The starting design is a nanobody modelled against an ArnR1-like winged helix-turn-helix protein from Nitrososphaerota, possibly just one domain of it. All structures and binding effects here are computed, not measured, and may be mistaken.

Target sequence: MPLNAAGWSNRGWLEIIEFILLMCENGARKTHVMYRCNLNSKQINQYLEFLLDSGMLEMIQERPSSKRYIYKTTDLGKKFIAHYKQLASLFTKAPPPSLT

Starting nanobody: QVKLQESGGGLVQPGGSLRLSCASSVPLSSLALMGWYRQAPGKQRELVAGITDDGRAGYADSVKGRFTISRDDAKNTVFLQMNSLTTEDTAVYYCNAFSFDPRYAGDYWGQGTQVTVSS

Backbone model:
Amino acid sequence: MPLNAAGWSNRGWLEIIEFILLMCENGARKTHVMYRCNLNSKQINQYLEFLLDSGMLEMIQERPSSKRYIYKTTDLGKKFIAHYKQLASLFTKAPPPSLT
Amino acid sequence: QVKLQESGGGLVQPGGSLRLSCASSVPLSSLALMGWYRQAPGKQRELVAGITDDGRAGYADSVKGRFTISRDDAKNTVFLQMNSLTTEDTAVYYCNAFSFDPRYAGDYWGQGTQVTVSS
């Protein structure tokens, strides 16, 4: 079942997921996502594991010979972003607080 | 595998009402985003109404005040109550849901139910 992050309401976890998937569209390091989402290490690990398990994120090498892995949004993850943006447009126009 | 089955469509006169149902083969708690879309001939499919897992509902401007989306978790069913119908509401209506369950994560659509508003 989906995560229920302790620091966010139940309605906020889909917004967190969308934001993570947006940040990872071109690949992102865990620490970058954590900073942009204002999540602690435990929270980001829970979200990343959930998104990997559901197939919405994948881990890829940052460079062909790199030992560092980054998170990249899959085609399924992009499909979620598109659906969520449509649905969210029916509720509110306020910008997310964690964006610039 | 998630299966969504719409019912309740049909022929109705302008000003009439219909109630669409979307039965899910899995608990609604395993589905994150649920909504009703419609597609008229020659047009793009459009979101009509959506509902979140916590019951927040939203509506396209073209149906606001006339349509009501609701969910009944005990029956694994989402409803669309459509009142004050006009010929512009004629379309195939589709139920949609997105699942995060690792076994069948993804985007699921019903086969659609025809709504025809005609005098």

Residues are numbered sequentially along each chain, not by an antibody scheme. The nanobody sits on a largely helical, hydrophobic surface. Its CDR3 residues F98 and F100 cover a patch around target M56 and F80, while L33 in CDR1 and framework L47 meet target L87. Binder N96 and D107 hydrogen-bond to target H83. Each variant makes one edit to the current lead, which begins as this design.

## Variant 1: A57N

What happens when A57 in CDR2 becomes a polar asparagine?

Result: A57N comes out ahead in the prediction and becomes the current lead. Either side chain only grazes target F91. Nearby, however, binder R56 gains a hydrogen bond to target Y84 and binder T52 reaches target L14, so the benefit may lie in how the loop settles.

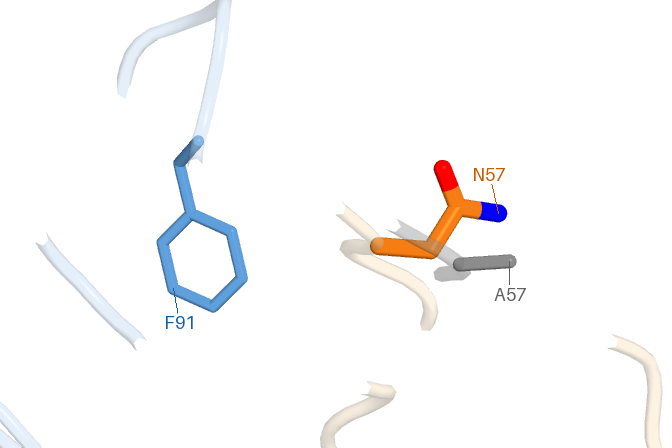
A57N beside target F91, with the old side chain gray, the new one orange and the target blue. Dashes in these pictures mark polar contacts in a single prediction; only those that persist from model to model count as bonds in the text.

## Variant 2: G106S

How does serine fare in place of G106 in CDR3?

Result: The edit is predicted to be damaging. Position 106 stays at the fringe of target L76, but binder Y37 loses a hydrogen bond to target H83, and binder F100 leaves target I17. Glycine may allow a loop shape that serine disfavors.

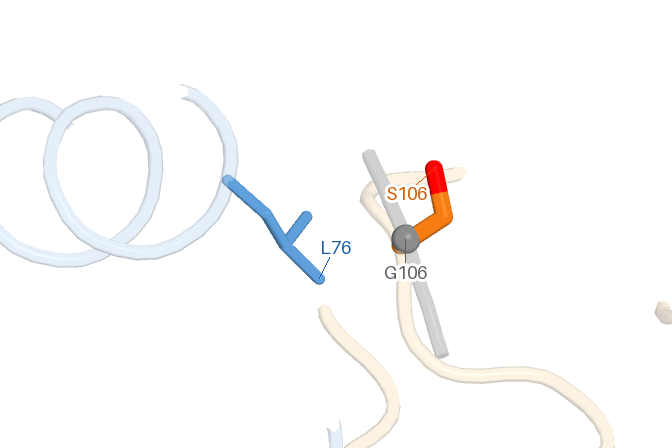
G106S near target L76.

## Variant 3: L33N

What follows from putting an amide at L33 in CDR1?

Result: This variant falls behind in the prediction. Leucine lies against target F80, H83, Y84 and L87, whereas asparagine keeps only L87. One salt bridge forms elsewhere and another, from binder R56 to target E15, breaks. A polar group probably suits this greasy patch poorly.

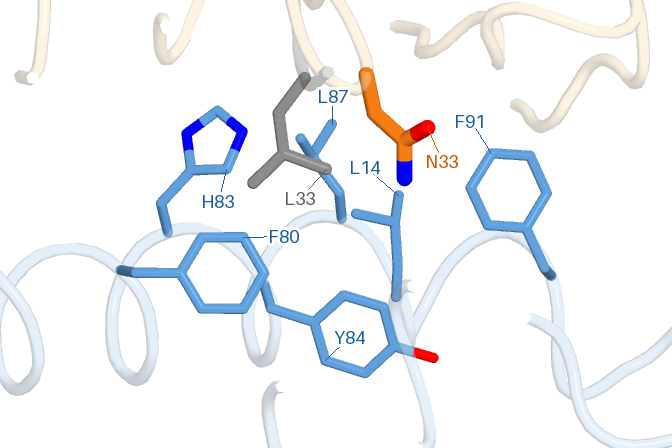
L33N with target L14, F80, H83, Y84, L87 and F91.

## Variant 4: L33I

And if the same leucine becomes isoleucine?

Result: L33I is predicted to be advantageous and is carried forward. Isoleucine meets the same target residues, while binder F100 loses touch with target L14. The contacts do not explain the gain, though branching nearer the backbone may improve the fit.

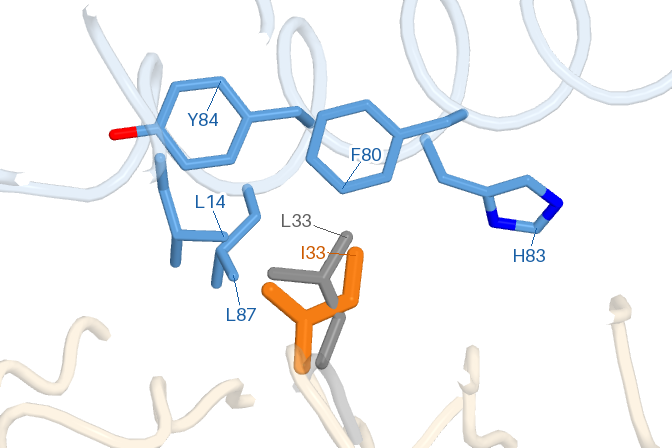
L33I with target L14, F80, H83, Y84 and L87.

## Variant 5: D101F

What does an aromatic ring do in place of D101 in CDR3?

Result: The prediction puts it far behind. Aspartate has no lasting target contact, and phenylalanine reaches target W13 and F50. However, binder A32, I33 and A105 part from target W13, H83 and S54, respectively, suggesting that the ring disturbs the surrounding fit.

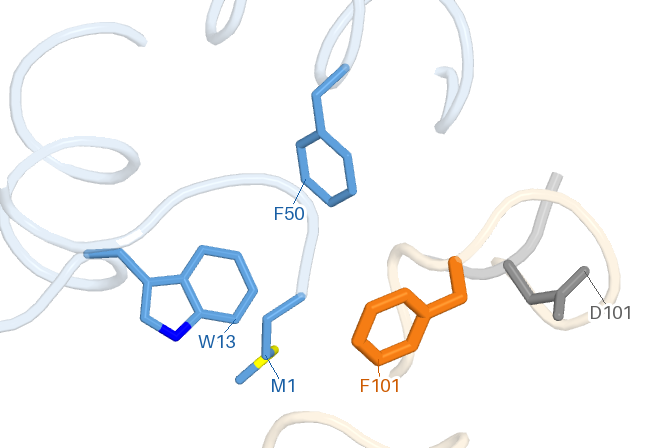
D101F with target M1, W13 and F50.

## Variant 6: S99V

How does the design respond to valine at S99 in CDR3?

Result: S99V comes out behind in the prediction. Serine brushes target M56, while valine makes no consistent contact. Binder A32 leaves target W13, and binder F100 trades target I17 for L14, so the cost may come through a shifted loop.

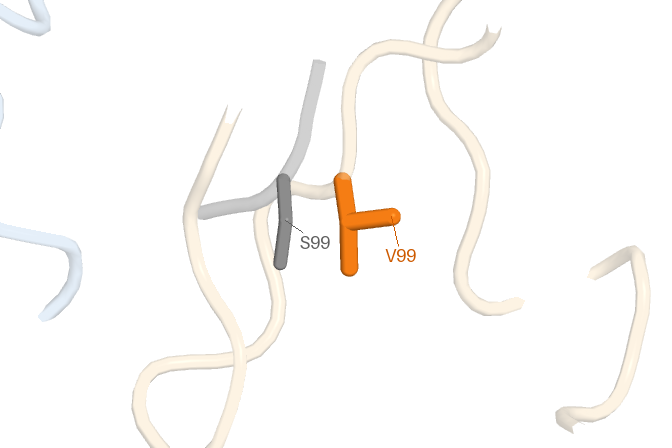
S99V, with no target residue close enough to be drawn.

## Variant 7: F98V

What if F98 in CDR3 shrinks to valine?

Result: This is predicted to be severely damaging. The ring spans target M56, L76, K79 and F80, and valine gives all of these up, touching only target H83. It is presumably too short to fill the site.

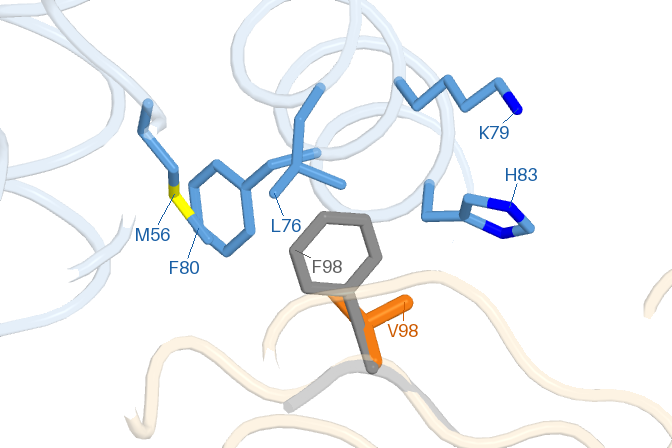
F98V with target M56, L76, K79, F80 and H83.

## Variant 8: G50T

What comes of giving G50 in CDR2 a threonine side chain?

Result: The variant trails the current lead in the prediction. Glycine skims target L87 and L90, and threonine rests against L87 and F91. Yet binder I33 loses target H83 and Y84, and binder R56 loses its bond to Y84. The added bulk may displace these neighbors.

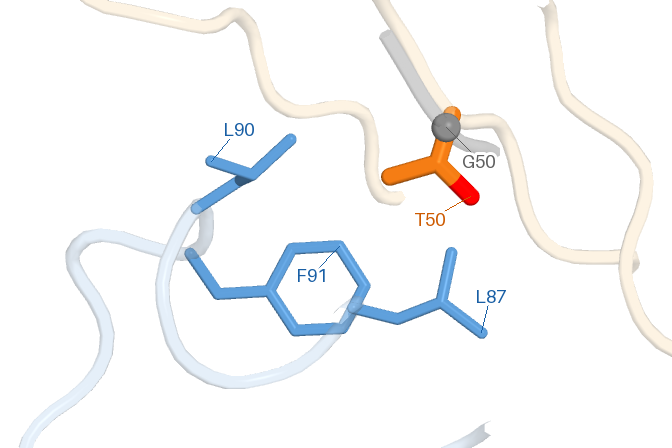
G50T with target L87, L90 and F91.

## Variant 9: R56V

How does trading the charged R56 in CDR2 for valine turn out?

Result: It comes out far behind in the prediction. Arginine forms a salt bridge with target E15, hydrogen-bonds to Y84 and lies against F91. Valine retains only F91, so the long, charged side chain's polar links probably matter.

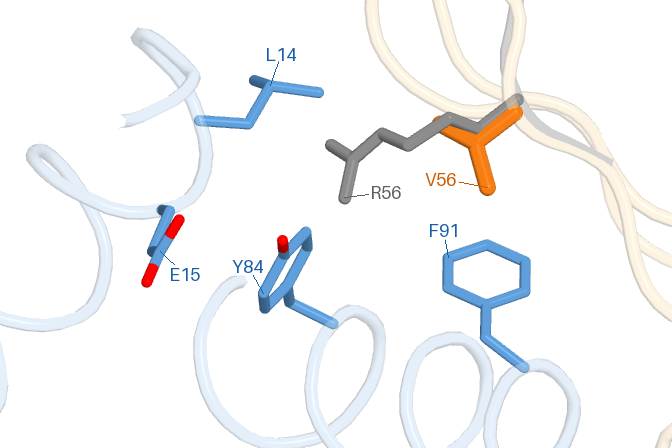
R56V with target L14, E15, Y84 and F91.

## Variant 10: F98L

What is the effect of leucine at F98 in CDR3?

Result: A large setback is predicted. Leucine keeps target F80 but exchanges M56, L76 and K79 for H83, Y84 and L87, while binder I33 loses target F80 and H83. As with valine, hydrophobicity seems insufficient without the ring's reach.

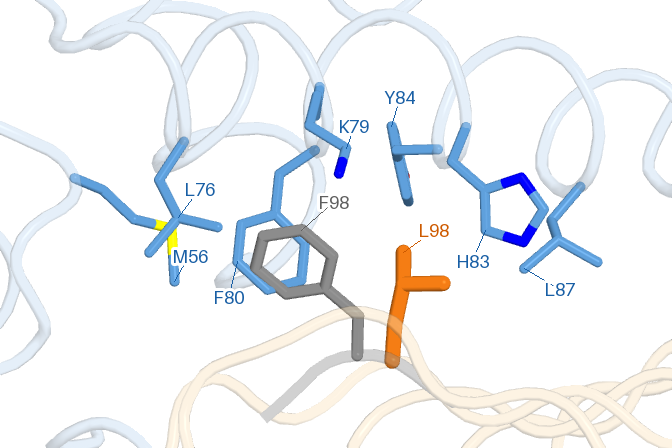
F98L with target M56, L76, K79, F80, H83, Y84 and L87.

## Variant 11: G58W

What happens when G58 in CDR2 becomes tryptophan?

Result: G58W is predicted to be highly damaging. The ring turns a faint touch on target L90 and F91 into full contact. Meanwhile binder I33 and R56 lose their links to target Y84, and binder D53 leaves target W13. Accommodating this much bulk probably shifts the interface.

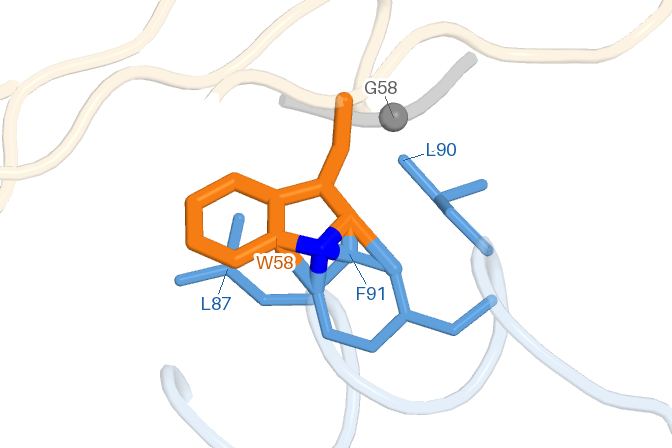
G58W with target L87, L90 and F91.

## Variant 12: G50S

How does serine, smaller than threonine, do at G50?

Result: It comes out behind in the prediction. Serine contacts target L87 and hydrogen-bonds to its backbone, but binder I33 slips off target F80 and H83. Both edits here disturb I33, suggesting little room for a side chain.

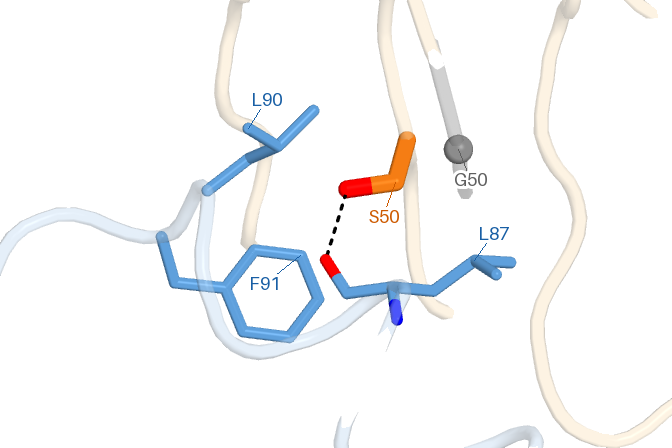
G50S with target L87, L90 and F91.

## Variant 13: A105F

What does enlarging A105 in CDR3 to phenylalanine do?

Result: The prediction leaves this variant far behind. Alanine touches target S54, and the ring adds F50 and M56. Binder F98, however, loses target L76 and K79, so the new ring may crowd it out of place.

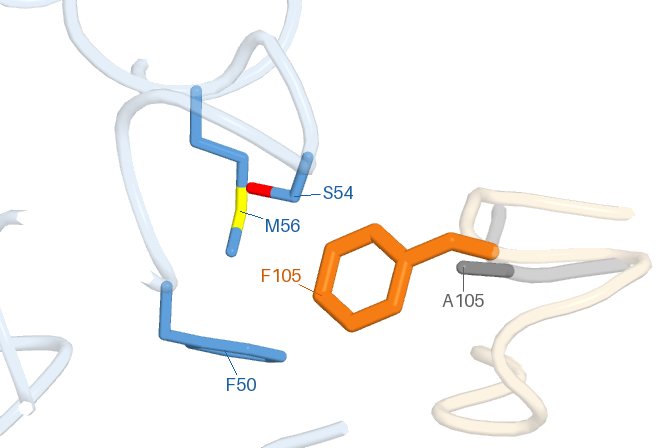
A105F with target F50, S54 and M56, the old binder overlaid on the new pose.

## Variant 14: N96T

How does threonine compare with N96 in CDR3?

Result: N96T is predicted to be tolerated, finishing about level, and the current lead stays. Asparagine only grazes target H83 in this lead, and threonine has no steady partner. Elsewhere, binder Y37 gains a hydrogen bond to target Q86 while binder I33 loses target F80 and Y84, changes that may offset each other.

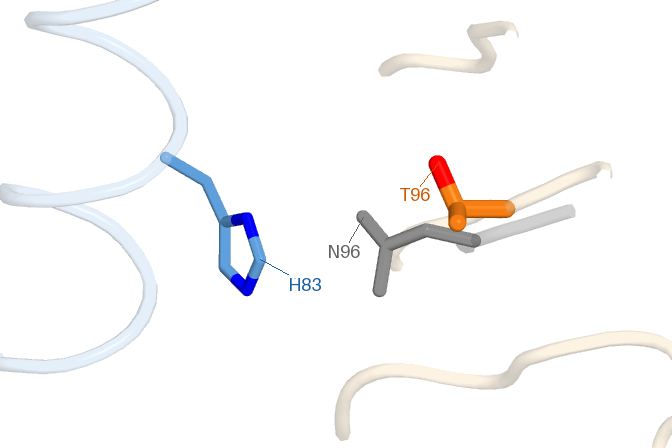
N96T near target H83.

## Variant 15: F100L

What if F100 in CDR3 becomes leucine?

Result: F100L comes out ahead in the prediction and becomes the current lead. Leucine keeps target F50, M56 and F80, gives up I17, L51 and S54, and adds W13. Binder F98 gains target H83 and binder P102 gains target S54, although binder A32 and I33 lose some contact. The smaller side chain may let CDR3 sit more comfortably.

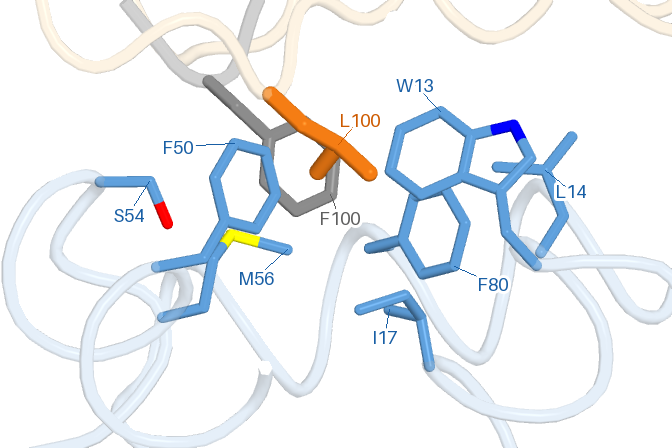
F100L with target W13, L14, I17, F50, S54, M56 and F80.

## Variant 16: F98L

With leucine now at binder position 100, how does F98L fare?

Result: It is again predicted to be damaging, though less so than before. Leucine holds target F80 and H83 but loses M56, L76 and K79. Binder I33 regains target F80, which apparently does not make up for the missing ring.

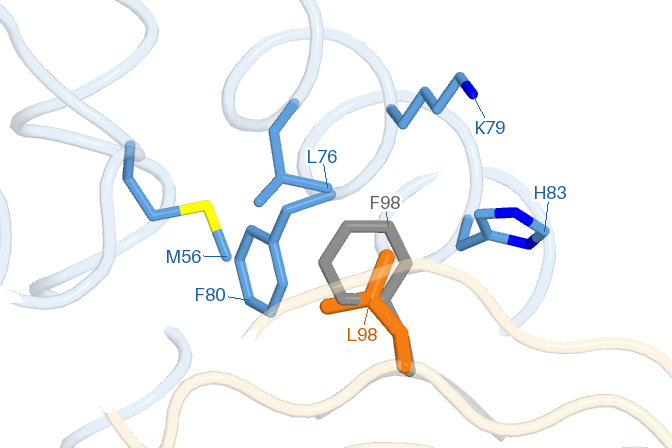
F98L with target M56, L76, K79, F80 and H83.

## What this target wants

The best design combines A57N, L33I and F100L. It comes out far ahead of the start in the prediction, with a confidently modelled interface.

Final nanobody: QVKLQESGGGLVQPGGSLRLSCASSVPLSSLAIMGWYRQAPGKQRELVAGITDDGRNGYADSVKGRFTISRDDAKNTVFLQMNSLTTEDTAVYYCNAFSLDPRYAGDYWGQGTQVTVSS

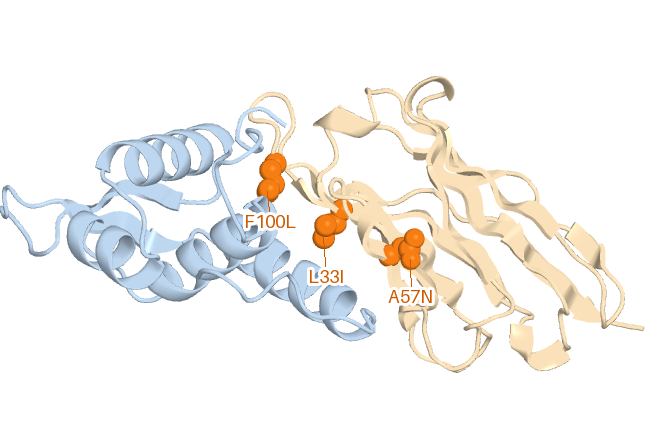
The final complex, with the target pale blue, the binder pale orange and the side chains that differ from the start as orange spheres.

The predictions favor a hydrophobic core with well-matched shapes. Binder position 98 does best with phenylalanine, reaching target M56, L76, K79 and F80. Position 100 prefers leucine to phenylalanine against target W13, F50, M56 and F80, and position 33 prefers isoleucine beside target H83, Y84 and L87.

Beside this core, the predictions favor arginine at binder position 56 for target E15 and Y84, with asparagine next door at 57. Binder L47 covers target Q86, L87 and L90, and binder D107 and W109 engage target H83, though these were never varied.

The edits to avoid, by these predictions, shrink binder F98, make position 33 polar or strip the charge from R56. Added bulk is also disfavored at binder G50, G58, S99, D101, A105 and G106, where even a side chain that makes new contacts tends to cost existing ones.